# Fitting a minibinder to the enamine deaminase RidA

How do you grip a surface that mixes exposed backbone, small nonpolar groups and long, charged side chains? That is the problem at this site on RidA, an enamine deaminase from Actinomycetes, where helices lie beside a stretch rich in glycine and alanine. Our binder has 87 residues, with three strands and a helix at its disposal. Every structure here is computed, and each edit's effect is inferred from those predictions rather than measured.

Target: MSTENGTSAGAGTGSGAKAPAGAGSGAGTGVGRNARTDAGSGEDGAAAGPRGGATAHLERINPPHLAPPTGFSHAVRATAGTMVFLAGQTALDGSGRIVGDGIVEQFERALTNLLEVAAAAGARPSDLAKLTVFAVDVADYRRRARDLGAVWKRLVGSDYPAMAVIGTTRLWDETALVEIEGIAVVR

Starting binder: GKRTAKLFLFEFPLTYINKKGEEKTVTVNITMYVMRDEGDPNYDVDLNIYVESDDKGYNKDDEKIVLKEADKIADKLIPEVIKKLRQ

This is the structural model for those sequences.
């Protein structure tokens, strides 16, 4: 849907969030693109395939008779690889403080933390097979869905795990608005 | 074989000329995963390029131009990142 992508470092226009293409191309949303495969030599020429490090070991299954998925896959089948169980992440910084004034900022930090943990275990974002998002205020989560989607597209792109968003009265840290846990499968 | 990966995030403005000859600026975000299998001297790199524009006129032609330029920049960043990892 959205035709635009982005994320951090360097002198950017910052948070210039805009509506996706069609409904919000001006709201800082866009289309993610896996532009680079095999810059190293992980796959001898064969990795000139479509997806740079390919998620062939994970099949996204979205039956056409079910509601079209929005920001998730109905199922992900892992056909090979090593399972990595990812502890829940909140918007903790290196000093142990929850940072971010609202759910979008906290979601971005939590997802970044999760992706860094996954990377330390050898997983790329496309290796995420299952996530569960715990939100203190699901109505706020839903209200900010477009902005949360933009964060996802910047950090992960268009590869969606099987996901649930579940409400809870509070998280371990009282100021935490969101927590993300999951499972990756690394080939 | 054990595989490790490191995440690198880049965000920068990109100025381009659209089909009408107008100078425009977008924000480009690159998410870069640099992976290495145990025992392999080489790295495998995966990229996600995300473009943000506040221009209502931003269209598919603009996107094509921007992604082509962003991909060139990503290509230049990869050897710098790998160089840092080898230090």
């Amino acid at each position: 849907m959205s035709t635009e992508n982005g994320t951090s470092a360097g002198a950017g226009t910052g948070s210039g969030a805009k509506a996706p293409a069609g409904a919000g191309s001006g709201a800082g949303t866009g289309v993610g693109r896996n532009a680079r495969t095999d810059a190293g030599s992980g796959e001898d020429g064969a990795a000139a395939g479509p997806r740079g490090g390919a998620t062939a070991h994970l099949e996204r299954i979205n039956p056409p008779h079910l509601a079209p998925p929005t920001g998730f896959s109905h199922a992900v089948r892992a056909t090979a690889g090593t399972m990595v169980f990812l502890a829940g992440q909140t918007a903790l910084d290196g000093s142990g403080r929850i940072v971010g004034d609202g759910i979008v900022e906290q979601f971005e930090r939590a997802l970044t933390n999760l992706l860094e943990v996954a990377a330390a275990a050898g997983a790329r974002p496309s290796d995420l097979a299952k996530l569960t998002v715990f939100a203190v205020d699901v109505a706020d989560y839903r209200r900010r869905a477009r902005d949360l989607g933009a964060v996802w597209k910047r950090l992960v792109g268009s590869d969606y795990p099987a996901m649930a968003v579940i409400g809870t009265t509070r998280l371990w840290d009282e100021t935490a608005l969101v927590e993300i846990e999951g499972i990756a499968v690394v080939r | 074989g054990k595989r490790t990966a490191k995440l690198f995030l880049f965000e920068f403005p990109l100025t381009y000329i659209n089909k009408k000859g107008e100078e425009k600026t977008v924000t480009v975000n690159i998410t870069m995963y640099v992976m290495r299998d145990e025992g392999d001297p080489n790295y495998d790199v995966d990229l996600n390029i995300y473009v943000e524009s506040d221009d209502k006129g931003y269209n598919k032609d603009d996107e094509k131009i921007v992604l082509k330029e962003a991909d060139k920049i990503a290509d230049k960043l990869i050897p710098e990142v790998i160089k840092k990892l080898r230090q």

Each candidate is compared with the parent sequence, the best design so far.

## 1. Ile78 to Glu

Problem: Ile78, in the binder's helix, has no steady target contact. Does the Glu variant outperform the parent sequence?

Solution: No, they are predicted to perform alike, so the parent stays. Glu78 forms a salt bridge with target Arg33, but the pose shifts and binder Tyr50 leaves target Gly28 and Thr29. Gain and loss may cancel.

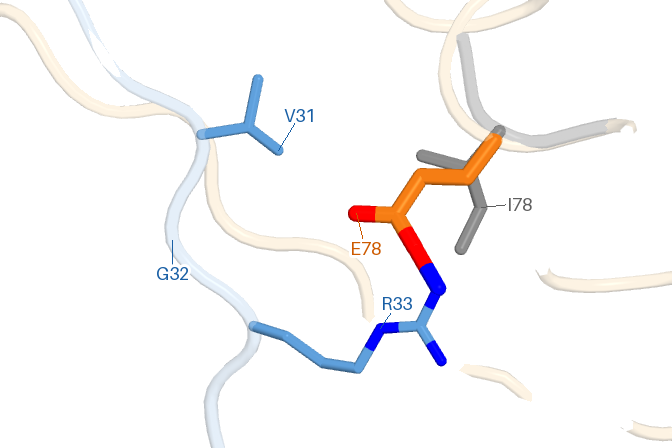
Ile78 to Glu beside target Val31, Gly32 and Arg33, with the old side chain gray, the new orange and the target blue. In every panel, a dashed line is a polar contact in that particular model; some don't hold up in repeat predictions, and the text doesn't count them.

## 2. Glu11 to Asn, Ser53 to Leu

Problem: Glu11, on the binder's first strand, grazes target residues 9–11; its loop residue Ser53 grazes target residues 25–27. True or false: with these edits, binding falls below the parent's.

Solution: False; predicted binding is about as good, and neither edit is kept. In a shifted pose, Asn11 has no steady partner, while Leu53 makes a backbone hydrogen bond with target Ala27, to no evident benefit.

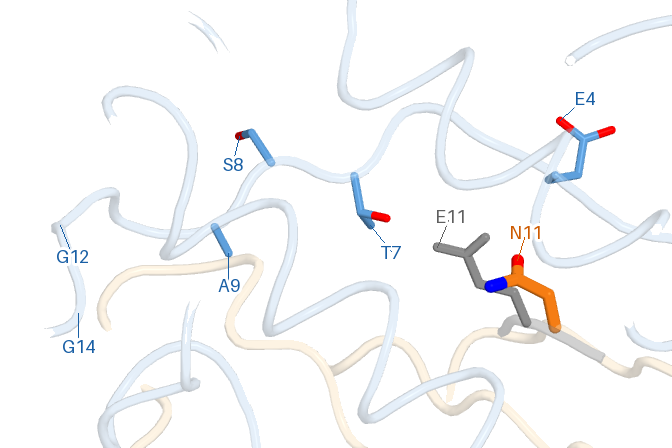
Glu11 to Asn, with target Thr7, Ser8 and Ala9.

## 3. Leu67 to Tyr

Problem: The binder's helical Leu67 makes no lasting contact with RidA. Your verdict on Tyr: tighter, looser or the same?

Solution: About the same, as modelled, so the parent stands. The pose shifts, with Tyr67 meeting target Val31 and hydrogen-bonding to the backbone of Thr29. That bond may merely replace one to water.

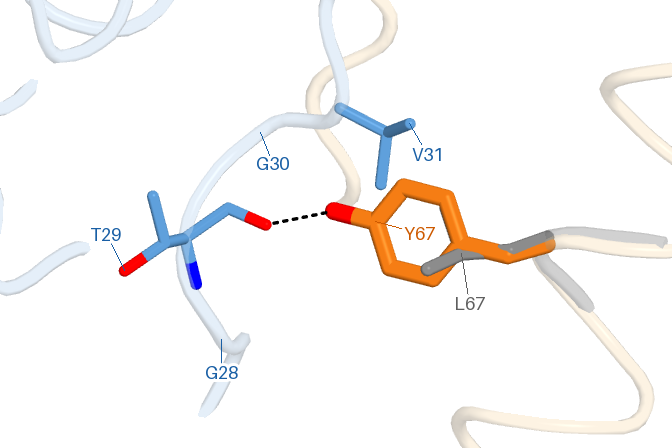
Leu67 to Tyr near target Thr29 and Val31.

## 4. Ala5 to Gly

Problem: Ala5, on the binder's first strand, rests against target Ala119 and Gly122. Does removing its methyl group undermine the parent sequence?

Solution: No, predicted binding improves greatly, and Gly5 is carried forward. The binder shifts, and Gly5 makes a backbone-to-backbone hydrogen bond with target Ala119. Binder Arg3 and Tyr33 gain bonds to the target backbone at Gly122 and Leu155, respectively. The methyl probably obstructs a closer approach.

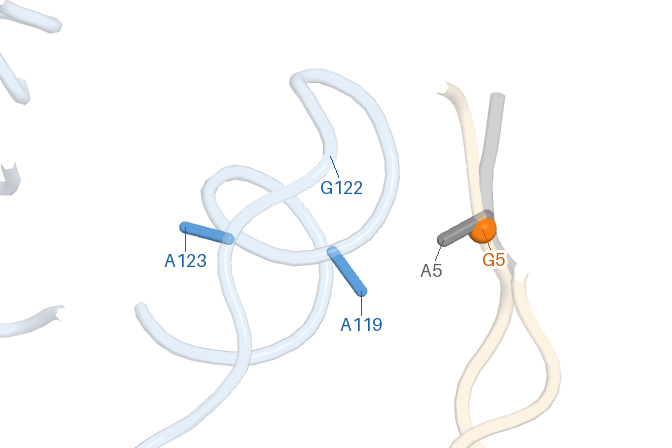
Ala5 to Gly beside target Ala119, Gly122 and Ala123.

## 5. Met35 to Leu, Glu63 to Phe

Problem: The binder's second-strand Met35 lies against target Arg124, and its helical Glu63 touches and hydrogen-bonds to target Thr29. Do these edits reduce affinity?

Solution: No, they raise predicted affinity, and both join the parent sequence. Leu35 contacts target Gly122, Ala123 and Arg124, while Phe63 stays against Thr29 without the hydrogen bond. Better nonpolar packing may be responsible, though we cannot credit either edit alone.

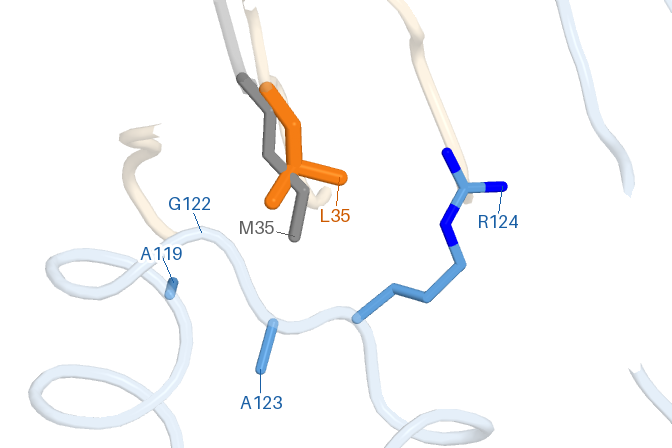
Met35 to Leu beside target Gly122, Ala123 and Arg124.

## 6. Arg3 to Glu

Problem: Binder Arg3, on the first strand, hydrogen-bonds to the backbone of target Gly122 and touches Val186, but sits near the target's positive Arg124. Does the Glu variant outperform its parent?

Solution: No, it is predicted to underperform badly, so Arg3 stays. Glu3 only brushes target Gly122. Arginine's reach and hydrogen-bond donors apparently outweigh any repulsion.

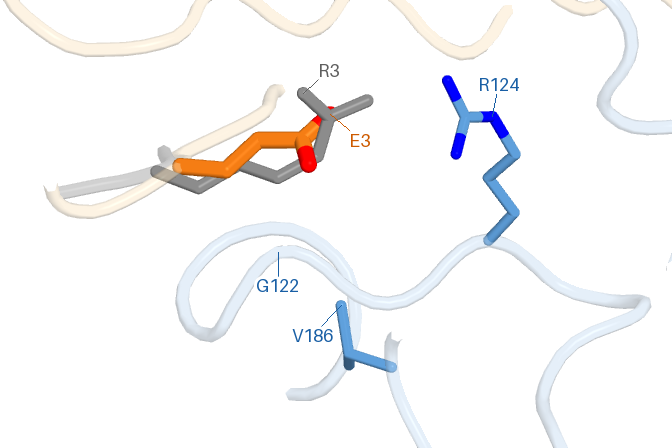
Arg3 to Glu, with target Gly122, Arg124 and Val186.

## 7. Thr31 to Val, Tyr50 to Arg

Problem: The binder's second-strand Thr31 hydrogen-bonds to the backbone of target Arg154 and touches Leu155. Its third-strand Tyr50 spans target residues 28–30, Lys153 and Arg154. True or false: the edited binder binds less well.

Solution: True, far less well by prediction; both edits are dropped. In the shifted pose, Val31 keeps its packing but lacks the bonding hydroxyl. Arg50 bonds to the backbone of target Lys153 but abandons residues 28–30. Either loss could matter.

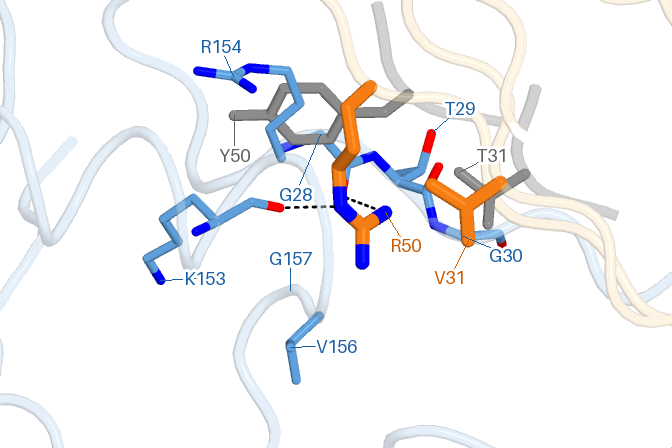
Thr31 to Val and Tyr50 to Arg, with target Thr29, Lys153 and Arg154.

## 8. Tyr33 to Val

Problem: Binder Tyr33, on the second strand, touches target Leu115 and Pro125 and hydrogen-bonds to the backbone of Leu155. With Val, is binding tighter, looser or the same?

Solution: Tighter, as predicted, and Val33 enters the parent sequence. It retains only target Pro125, while binder Leu9 now reaches target Leu155. A smaller side chain may let its neighbours settle better.

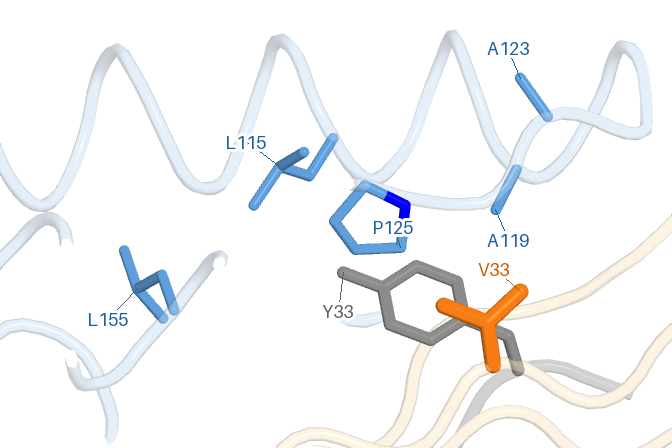
Tyr33 to Val among target Leu115, Pro125 and Leu155.

## 9. Glu11 to Lys

Problem: The binder's first-strand Glu11 now has no steady target partner. Does reversing its charge undermine binding?

Solution: No, the candidate is predicted to keep pace, and the parent remains. Lys11 finds no partner either, which probably explains the indifference.

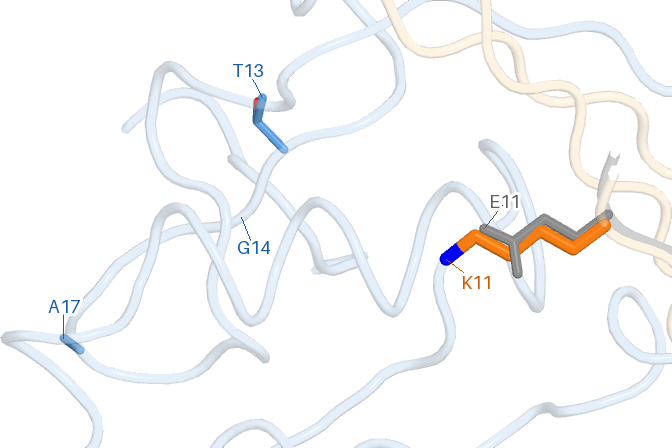
Glu11 to Lys, with target Thr13, Gly14 and Ala17.

## 10. Asp46 to Glu

Problem: On the binder's third strand, Asp46 hydrogen-bonds to target Asn34, forms a salt bridge with Arg51 and touches Arg124. Does lengthening it reduce affinity?

Solution: Yes, predicted affinity falls, so Asp46 stays. The pose shifts, and Glu46 pairs with target Arg124 while losing Asn34 and Arg51. The extra methylene likely misplaces the carboxylate.

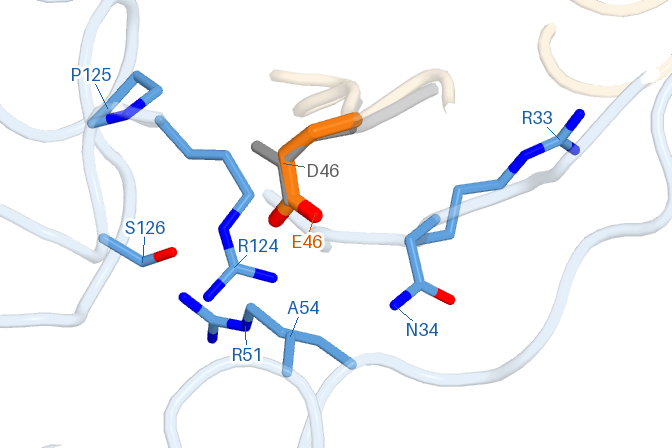
Asp46 to Glu among target Asn34, Arg51 and Arg124.

## 11. Tyr50 to Leu

Problem: Binder Tyr50 links target Gly28 and Thr29 with Lys153 and Arg154. Does the Leu variant outperform the parent sequence?

Solution: No, it is predicted to underperform and is set aside. Leu50 reaches only target Lys153 and Arg154. As with Arg here, the span is lost, suggesting that the broad ring helps, although candidate 1 tolerates a similar loss.

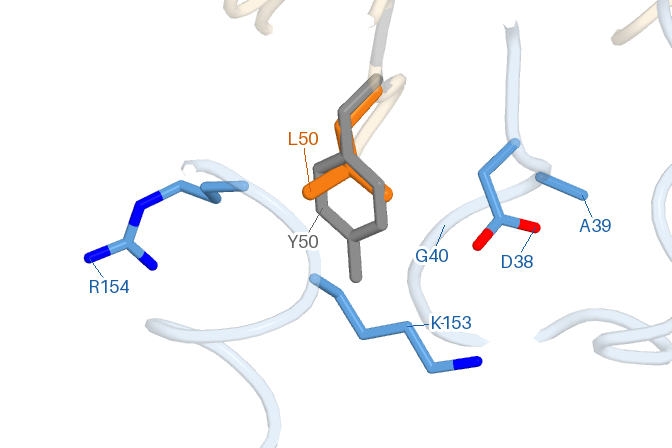
Tyr50 to Leu, with target Lys153 and Arg154.

## 12. Gly5 to Trp, Asn48 to Val

Problem: Binder Gly5 hydrogen-bonds to the target backbone at Ala119, and third-strand Asn48 does so at Lys153 and Arg154. True or false: these edits leave binding weaker.

Solution: True, predicted binding is far weaker, and neither is kept. The candidate cannot be placed reliably, so its contacts are unknown. Trp may crowd the interface, and Val lacks Asn's bonding amide, but we cannot separate their effects.

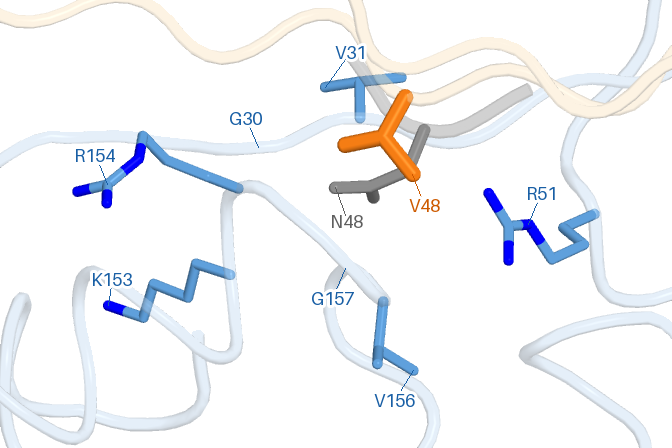
Asn48 to Val, with target Lys153 and Arg154.

## 13. Thr4 to Ile, Leu47 to Val

Problem: The binder's first-strand Thr4 skims target Ala119, Ala120 and Gly122. Its third-strand Leu47 leans on target Arg33 and bonds through its backbone to Arg33 and Arg51. Your verdict on the pair of edits: tighter, looser or the same?

Solution: Looser, as modelled, so the parent stands. Ile4 skims the same residues. Val47 still touches target Arg33, but its backbone bonds move to Gly32 and Asn34 as the pose shifts. Altered strand pairing may be the cost.

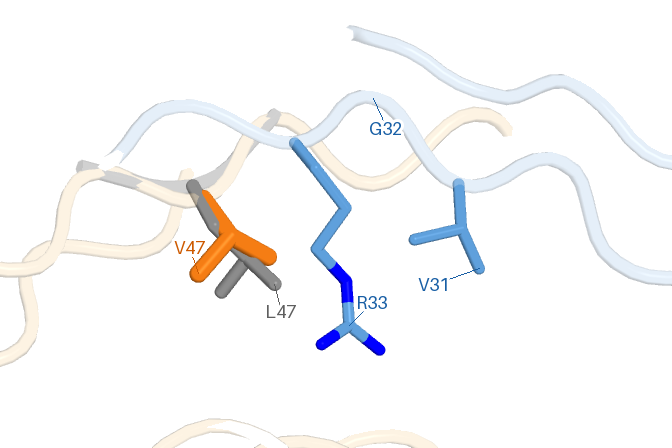
Leu47 to Val beside target Val31, Gly32 and Arg33.

## 14. Val33 to Trp, Phe63 to Glu

Problem: Binder Val33 meets target Pro125, and binder Phe63 meets target Thr29. Do these edits undermine the parent sequence?

Solution: Yes, predicted binding suffers greatly, and both are dropped. Trp33 adds contacts with target Leu115, Ala119 and Arg124, and Glu63 regains its hydrogen bond, but binder Leu9 loses target Leu155. Crowding would fit candidate 8, though losing Phe63 may also contribute.

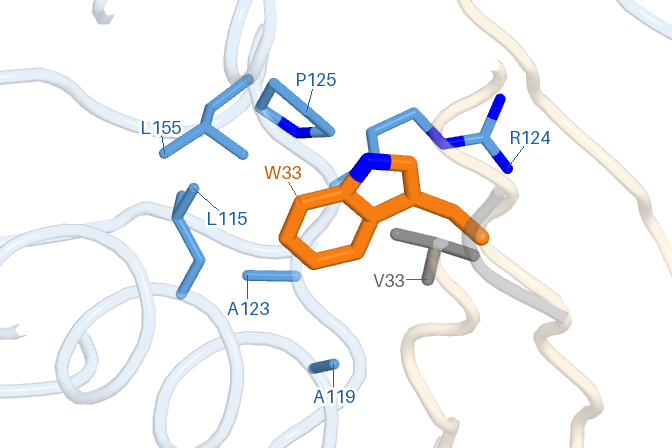
Val33 to Trp among target Leu115, Ala119, Arg124 and Pro125.

## 15. Pro79 to Asn

Problem: Pro79, in the binder's helix, sits against target Gly42 and Glu43. Does Asn reduce affinity?

Solution: No, predicted affinity is about unchanged, and Pro79 stays. Asn79 only grazes target Asp44 and Gly45, so this loop contact probably contributes little.

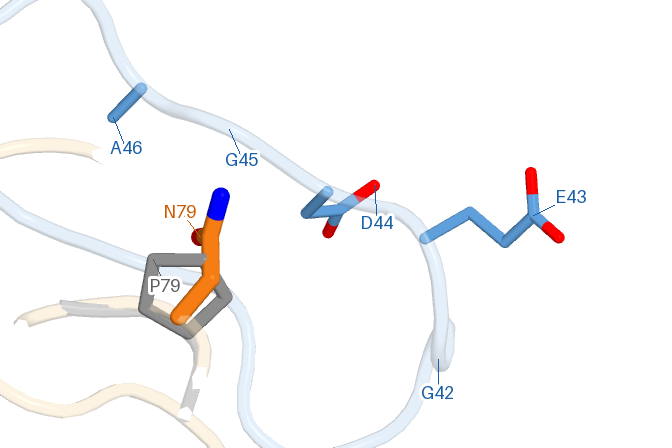
Pro79 to Asn near target Gly42 through Ala46.

## What this target wants

The best design is candidate 8, which carries Ala5 to Gly, Tyr33 to Val, Met35 to Leu and Glu63 to Phe. It is predicted to bind far better than the starting binder, through a confidently modelled interface.

Final binder: GKRTGKLFLFEFPLTYINKKGEEKTVTVNITMVVLRDEGDPNYDVDLNIYVESDDKGYNKDDFKIVLKEADKIADKLIPEVIKKLRQ

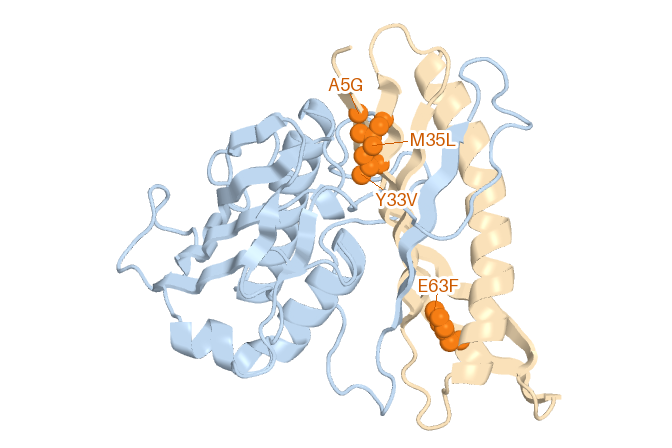
The final complex, with the target pale blue, the binder pale orange and side chains that differ from the start as orange spheres.

The predictions favor close backbone contact: the binder's third strand pairs along target residues 29–37, and glycine at binder position 5 bonds to target Ala119. They favor compact Val at binder position 33, with nonpolar Leu35 and Phe63 supported as a pair.

Elsewhere on the binder, they favor long, positive Arg3, short, acidic Asp46 and aromatic Tyr50. Thr31 and Asn48 offer polar groups to the target backbone, and Leu47 sits in the strand pairing, although the evidence for these three comes from combined edits. Binder positions 11, 53, 67, 78 and 79 tolerate the substitutions tried.

The predictions discourage bulk at binder positions 5 and 33, charge reversal at 3, a longer acid at 46 and loss of the ring at 50.